# Substitutions in an antibody Fv modelled against a CoA-binding domain-containing protein

A helical glutamate, approached through both its side chain and its backbone, was the most distinctive residue of the site. It belonged to the target, a CoA-binding domain-containing protein from the Terrabacteria group, of which the sequence below may be a single domain. The binder was an antibody Fv. All structures and effects described here were derived from computational prediction, and none was measured.

Target sequence: MVSRERLDEFIRAHRWAVVGASEDRSKFGNITYRELLSRGKEVYPVNPKAERVEGATCYPSLTALPQPVDRVLIVVPPKQGEAVVKEALEAGVDKVWFQPGAESDEALAYCEAHGMEAIAGHCILRTR

Starting design: VH: QVQLQHSGGGLEQPGGSLRISCAASGFTNSRLPMSWVRQAPGKGLQWVSTILGSPSNTHYADSVRGRFTVSRDTSKNMVYLQMNSLRVEDTALYYCVKNPGRREFWGQGTLVTVSS VL: DIQMTQSPATLSVSPGETVTLSCRASQSVGDSVAWYRHKAGQAPMILVSGASTRASGAPARFSGSGYGTEFTLTITSLQSEDFAVYYCLQKNIWPRTFGQGTKVEVK

Predicted complex (target, then binder):
């Protein structure tokens, strides 16, 4: 069980990627992206099917990012989650946040096996 | 049973070229980040270059950018550093480093000496 | 580039003592700092990642803390293998940069 103190420390990080970012403003991939920006974060949208999100360059993958990120927010269906966490590690990131419903047993097991920190069961919109 | 084995070091003249390599074994993911770190005689550690899972995502220290090229062969779990336009300042012990998340693995290093 | 400045440059101490090493970044690097021990003739060993997370295989006597620009490594009950050079490394922005090192030597 993740402590409130650890959630606060996790969220304090400045540079994030949002995997599953979307141009559709009604989707959580857009809502969370805009929310992190409004908190003053440096945020990279990642989606292989989009060229831009909210006017920013959208990257096709985590390994294509131009700067290291401290955290990855995962807003994709759970079947994609293991591939995303593997890609995060390949991009040098070992701290990931699954939005509610994005996690899977396979993705969480991968994180545990590789010493990655994974937040699940907490919505980033309601954690400051 | 994780091992990082170096090869390709040696002596070169200023302006010359050398390729050093590092073979990784015992890893199930051949796309994990690989880095080169060097230490010149009497100096501290210097990060030189990193290649990420995507082969085109490469990064370099300012002192080597444009002269060194990092590359990998993921099918053989190999990383290479092509060093061109060598300078005396490039004389160092070069380590390859692989970072599978919670633990870093370092090779034993290979010596590159640049002198006339 | 981000400059990492370590202090003190050299620390003379006896086995069994507790020491604290400092690392300061020229601009904020969040918690993206790792600490290494480097003994002559051996490859460096990672001790701490993410400013405060003890690396797998690192002895429990090592602990790190810090956020932003100021970071510390604490070594409790110094052992013979701890007389070495210690480096901090920031991973927040390319290029990654090491501090210049702190040498811990026997008094």
């Amino acid at each position: 069980m993740v402590s409130r103190e650890r959630l606060d420390e996790f969220i304090r990080a400045h540079r994030w990627a949002v995997v599953g970012a979307s141009e559709d403003r009604s989707k959580f991939g857009n809502i969370t992206y805009r929310e992190l920006l409004s908190r003053g974060k440096e945020v990279y949208p990642v989606n292989p099917k989009a060229e831009r999100v909210e006017g920013a360059t959208c990257y096709p993958s985590l390994t294509a990012l131009p700067q290291p990120v401290d955290r990855v927010l995962i807003v994709v269906p759970p079947k994609q989650g293991e591939a995303v966490v593997k890609e995060a590690l390949e991009a040098g990131v070992d701290k990931v946040w699954f939005q509610p419903g994005a996690e899977s047993d396979e993705a969480l097991a991968y994180c545990e096996a590789h010493g990655m920190e994974a937040i699940a069961g907490h919505c980033i919109l309601r954690t400051r | 049973q994780v091992q990082l084995q170096h090869s390709g070091g040696g002596l070169e003249q200023p302006g010359g070229s050398l390729r050093i390599s590092c073979a990784a074994s015992g890893f199930t993911n051949s796309r994990l980040p690989m880095s080169w770190v060097r230490q010149a005689p009497g100096k501290g550690l210097q990060w030189v270059s990193t290649i990420l899972g995507s082969p085109s995502n490469t990064h370099y220290a300012d002192s080597v950018r444009g002269r060194f090229t990092v590359s990998r062969d993921t099918s053989k779990n190999m990383v290479y550093l092509q060093m061109n336009s060598l300078r005396v300042e490039d004389t160092a012990l070069y380590y390859c480093v692989k970072n599978p998340g919670r633990r870093e693995f370092w090779g034993q290093g290979t010596l590159v000496t640049v002198s006339s | 580039d981000i400059q990492m400045t370590q202090s003190p440059a050299t620390l003379s101490v006896s086995p069994g003592e507790t020491v604290t090493l400092s690392c300061r970044a020229s601009q904020s690097v969040g918690d993206s700092v790792a600490w290494y021990r480097h003994k002559a003739g051996q490859a460096p060993m990672i001790l701490v990642s993410g400013a405060s997370t003890r690396a797998s295989g690192a002895p429990a006597r090592f602990s790190g803390s810090g956020y932003g620009t100021e970071f510390t490594l604490t070594i409790t009950s110094l052992q013979s293998e701890d007389f070495a050079v210690y480096y901090c490394l920031q991973k927040n922005i390319w290029p990654r940069t090491f501090g210049q090192g702190t040498k811990v030597e026997v008094k």

Residues were numbered sequentially along each chain, without an antibody numbering scheme. In the starting model, heavy N29, R31, P33 and G53 surrounded target E90, and heavy L32 rested against target L89. The light chain met the target at R12, R15, Q67, P68, D70 and R71. Each mutant was made from and compared with the working design, the best obtained up to that point.

(1) Light S32R in CDR-L1 was combined with light I93T in CDR-L3. The serine had hydrogen-bonded to target D70, while the isoleucine had only grazed target R15, Q67 and P68. The pair was predicted to impair binding and was dropped. The mutant could not be placed reliably on the target. Although arginine can pair with aspartate, it may have been too long for the serine's place, but its effect was not separated from that of I93T.

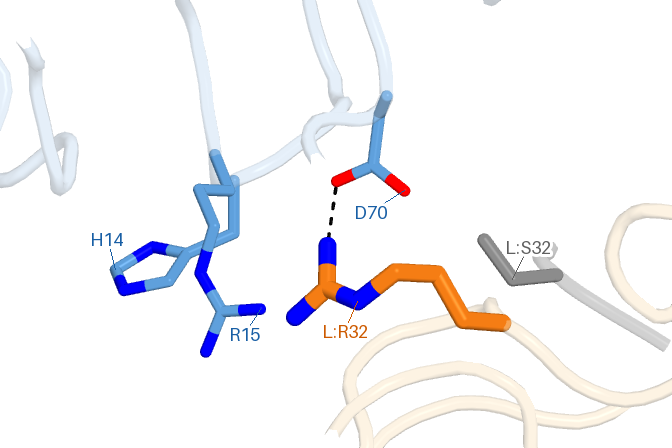
Light S32R beside target H14, R15 and D70, with the old side chain in gray, the new one in orange and target residues in blue. Throughout, dashed lines are the polar contacts of just the one model drawn; the text follows the consensus of the predictions, so the two can differ.

(2) Light I93T was next paired with heavy R31T in CDR-H1, where the arginine had lain against target E90 and formed a salt bridge with it. By the model, this mutant was far less likely to bind, and the starting design was kept. Its contacts were uncertain. Threonine is short and neutral, so loss of the salt bridge was a plausible cause, although I93T may have contributed.

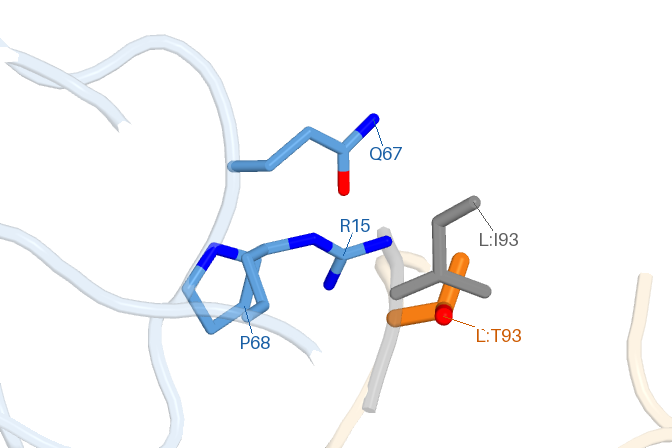
Light I93T with target R15, Q67 and P68.

(3) Light P95S replaced a CDR-L3 proline that had no persistent contact with the target. The substitution was computed to be favorable and entered the working design. The serine made no lasting contact either, so direct interactions did not explain the gain. Removing proline's backbone constraint may have let the loop settle differently.

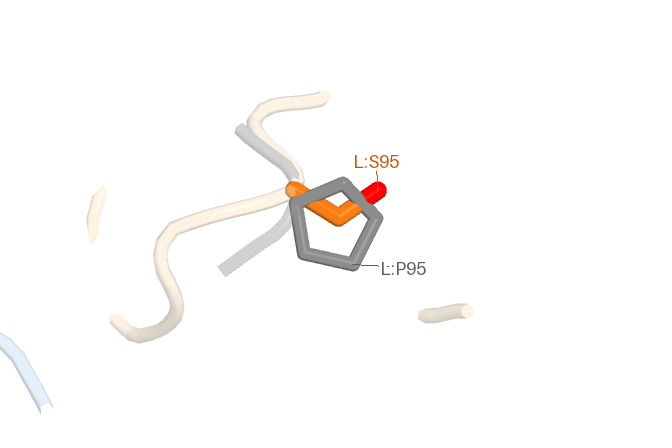
Light P95S, with no target residue near enough to be drawn.

(4) Heavy P100D changed a CDR-H3 proline that had rested on target L89. It was predicted to impair binding severely, and the mutant was set aside. No dependable bound arrangement emerged. With the rest of this loop unchanged, the carboxylate may have been unable to find a polar partner to offset the lost nonpolar contact.

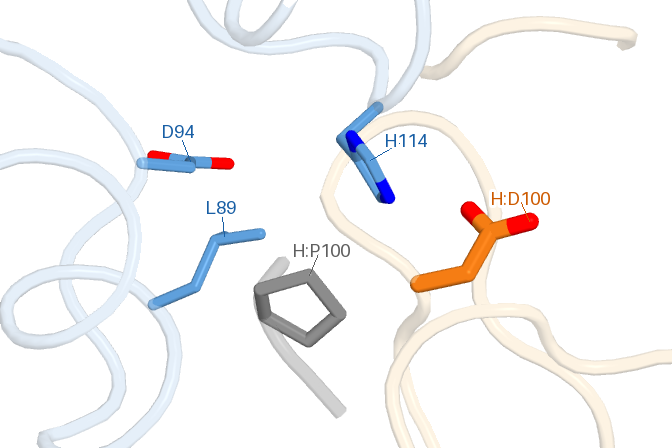
Heavy P100D with target L89, D94 and H114.

(5) Heavy P100D was then made together with heavy R102S. The proline had contacted target L89, and the arginine had only brushed target D94 and G115. This pair was predicted to improve binding, and both substitutions were carried forward. Heavy D100 hydrogen-bonded to target H114, and heavy S102 to the backbone of target G115. Comparison with mutant 4 showed that R102S made the difference when aspartate was present, perhaps because the smaller residue let the loop reach both partners. R102S was not examined alone.

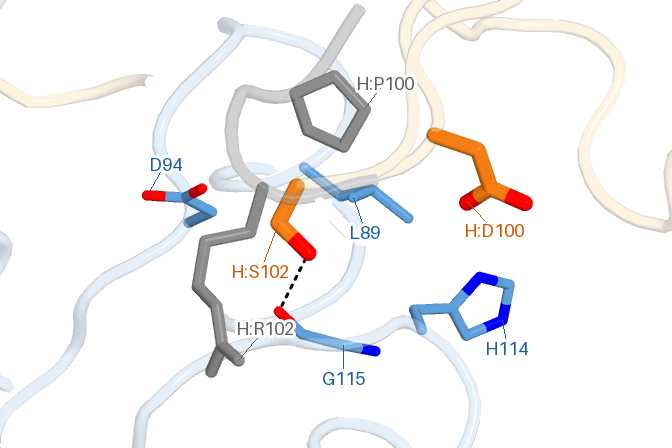
Heavy P100D and R102S with target L89, D94, H114 and G115.

(6) Heavy R31E and P33N altered CDR-H1 residues that had both leaned on target E90, the arginine also forming a salt bridge. The combination was computed to be strongly unfavorable and was discarded. The model gave no trustworthy geometry for it. A glutamate would probably repel target E90, and asparagine would lack the proline ring's rigidity and packing surface, so either change could have been responsible.

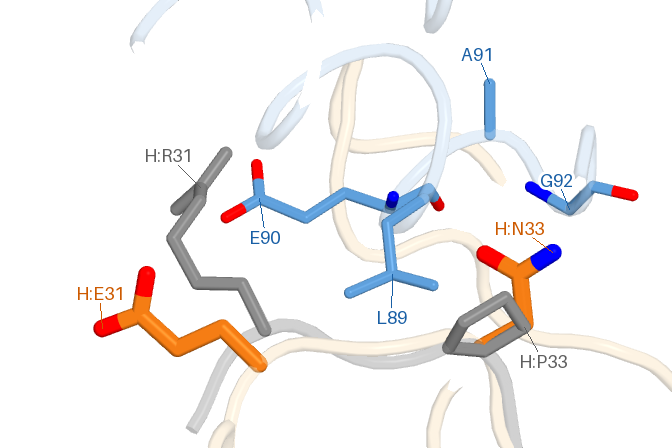
Heavy R31E and P33N with target L89, E90, A91 and G92.

(7) Heavy L32Q was introduced with heavy R103N. The leucine had packed against target L89, while the CDR-H3 arginine had lain on target H114 and hydrogen-bonded to the backbone of target A113. The model rated the mutant much less likely to bind, and neither change was kept. New contacts could not be assigned. A polar amide may have been a poor partner for target L89, though the share due to R103N was unknown.

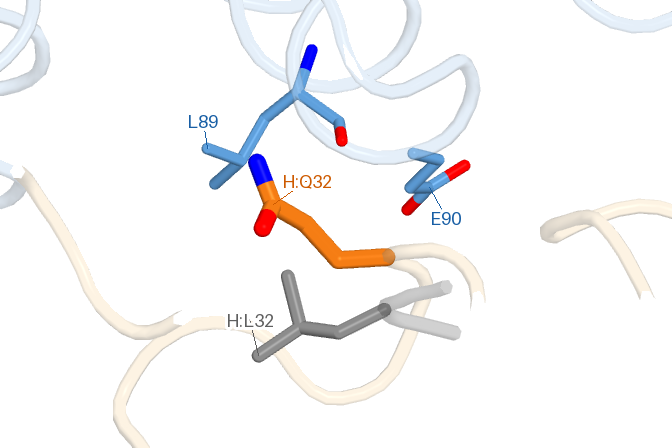
Heavy L32Q with target L89 and E90.

(8) Heavy G53Y in CDR-H2 was accompanied by light I93V. The glycine had shared a backbone-to-backbone hydrogen bond with target E90, and the isoleucine had lightly touched target Q67 and P68. Predicted binding was greatly impaired, leaving the working design unchanged. The mutant's position on the target was unresolved. Valine was the milder change, and an aromatic ring may have obstructed the close backbone approach that glycine allowed, but neither substitution was isolated.

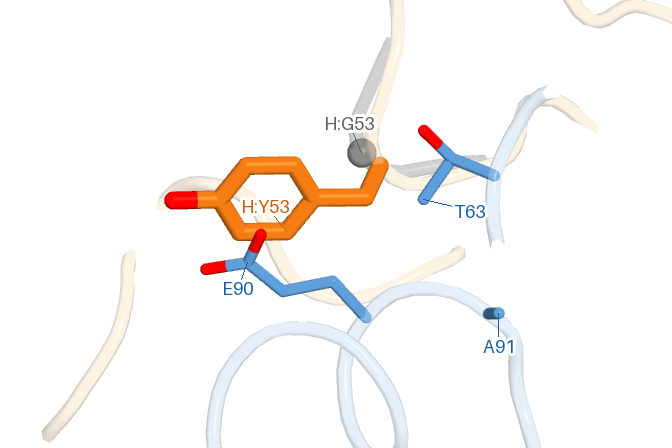
Heavy G53Y with target T63, E90 and A91.

(9) Heavy M34A shortened a CDR-H1 methionine that had no consistent contact with the target. This single change was computed to be highly unfavorable and was not retained. No reliable complex was obtained, and contacts offered no explanation. Methionine at this position usually points into the antibody core, so its loss may have undermined the loop facing target E90.

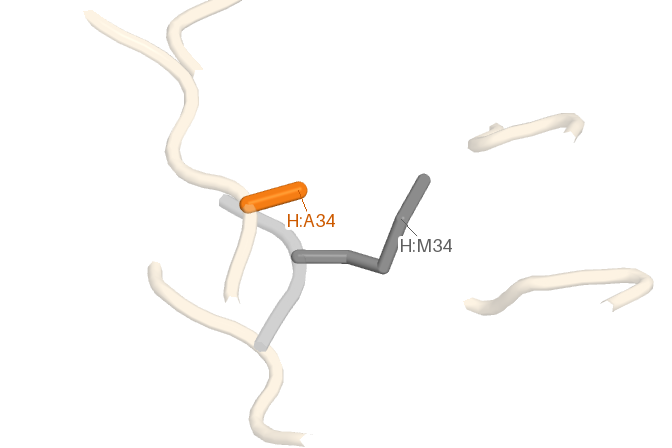
Heavy M34A, with no target residue within drawing distance.

(10) Heavy G101H added a side chain to a CDR-H3 glycine that had skimmed target L89, D94 and H114. Binding became far less likely by the model, and the glycine was kept. The histidine's contacts could not be established. Its ring may have lacked room so near the target, or the loop may have needed a backbone conformation favored by glycine.

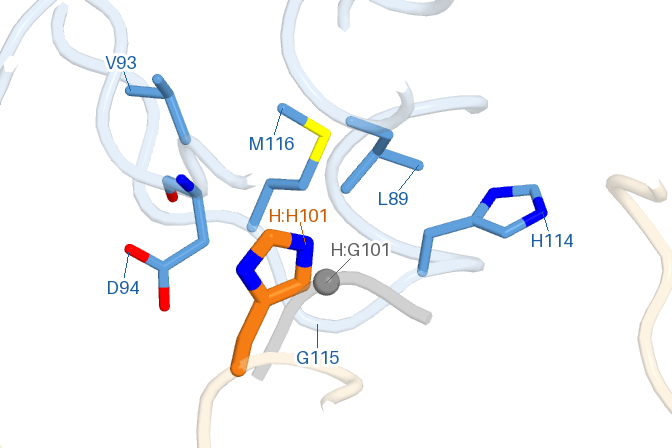
Heavy G101H among target L89, V93, D94, H114, G115 and M116.

(11) Heavy G53M and S54K changed adjacent CDR-H2 residues. The glycine's backbone had bonded to that of target E90, and the serine had made marginal contact with target T63. The pair was predicted to impair binding sharply and was dropped. The bound geometry was again uncertain. As in mutant 8, added bulk at heavy position 53 was a plausible cause, although both mutants carried a second change.

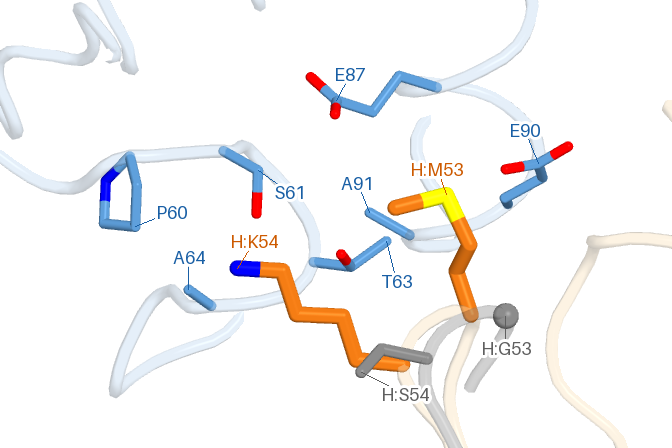
Heavy G53M and S54K with nearby target residues, including T63, E87, E90 and A91.

(12) Heavy N29R was combined with heavy L32Y. The asparagine had sat against target E90 and hydrogen-bonded to both it and target Y110, and the leucine had contacted target L89. These substitutions were computed to be very unfavorable and were not adopted. The model did not settle on a placement. Both new side chains were larger, and either may have crowded the fit of CDR-H1 against the helix.

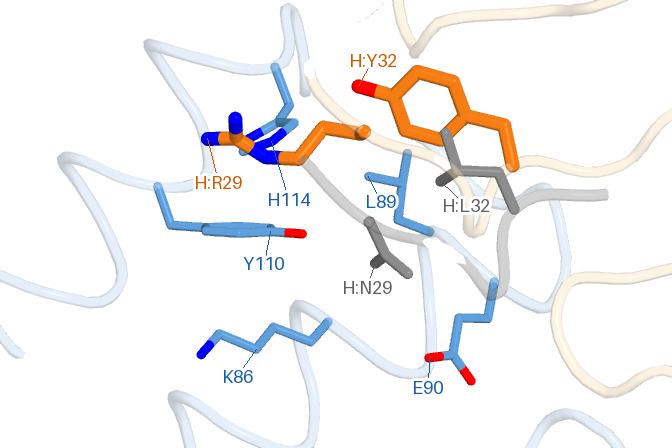
Heavy N29R and L32Y with target K86, L89, E90, Y110 and H114.

(13) Heavy R31K and S102N replaced the arginine salt-bridged to target E90 and the serine bonded to the backbone of target G115. By the model, the mutant was much less likely to bind, so the working design stood. Its interface could not be described with confidence. Charge and polarity were preserved, which suggested that shape mattered: lysine lacks arginine's flat guanidinium group, and asparagine is bulkier than serine. The two effects were not distinguished.

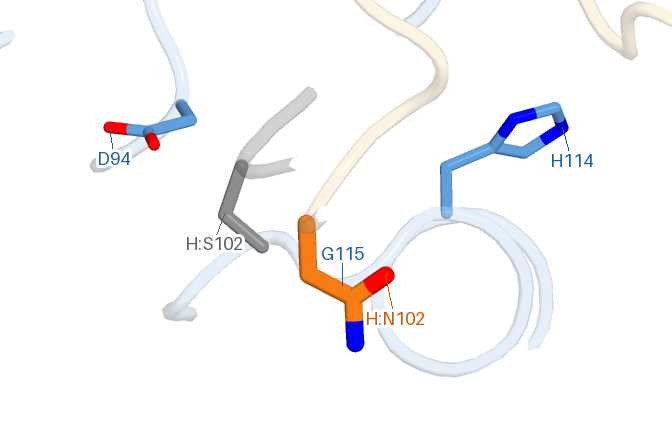
Heavy S102N with target D94, H114 and G115.

(14) Heavy R103L was paired with light N92Y in CDR-L3. The arginine had contacted target H114 and bonded to the backbone of target A113, and the asparagine had made a backbone hydrogen bond to target R15. The pair was predicted to improve binding and was retained. Heavy L103 had no stable target contact, whereas light Y92 kept the backbone bond and also lay against target R15. Aromatic rings pack well on arginine, which may account for the gain, although neither change was tested alone. The contacts of heavy R103 appeared dispensable in this setting.

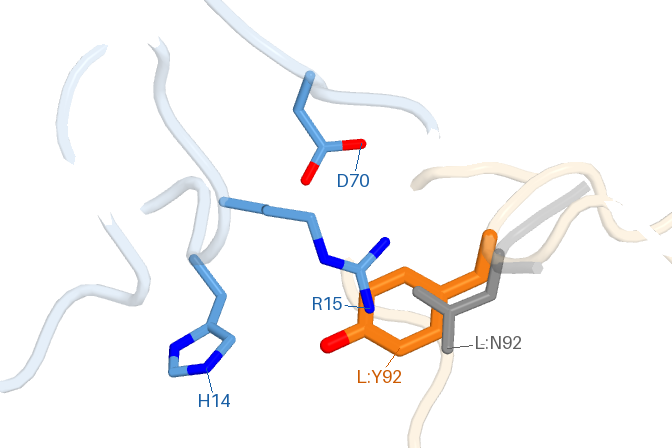
Light N92Y with target H14, R15 and D70.

Mutant 14 was the best design overall, carrying heavy P100D, R102S and R103L with light N92Y and P95S. By the model, it was far more likely to bind than the starting design, and its interface was predicted with moderate confidence.

Final design: VH: QVQLQHSGGGLEQPGGSLRISCAASGFTNSRLPMSWVRQAPGKGLQWVSTILGSPSNTHYADSVRGRFTVSRDTSKNMVYLQMNSLRVEDTALYYCVKNDGSLEFWGQGTLVTVSS VL: DIQMTQSPATLSVSPGETVTLSCRASQSVGDSVAWYRHKAGQAPMILVSGASTRASGAPARFSGSGYGTEFTLTITSLQSEDFAVYYCLQKYIWSRTFGQGTKVEVK

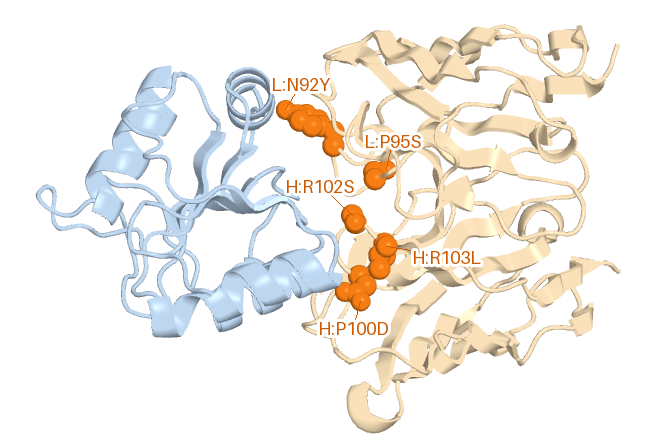
The whole final complex, with the target in pale blue, the binder in pale orange and side chains that differ from the start as orange spheres.

Taken together, the predictions favored a close fit around target L89 and E90: a hydrogen-bonding asparagine at heavy 29, a salt-bridging arginine at heavy 31, leucine and proline for packing at heavy 32 and 33, and glycine at heavy 53 for backbone pairing. Most of this evidence came from double mutants. Beside target H114 and G115, they favored the compact heavy D100, G101 and S102, with aspartate favorable only in company with the serine. On the light chain, the preferred model placed D31 against target R71, a small hydrogen-bonding S32 against target D70, and aromatic Y67, Y92 and W94 against target R12, R15 and Q67–P68, respectively. Away from direct contact, heavy M34 and light S95 were preferred. The predictions argued against adding bulk at heavy 53 or 101, truncating heavy M34, and replacing the CDR-H1 residues that met the target helix.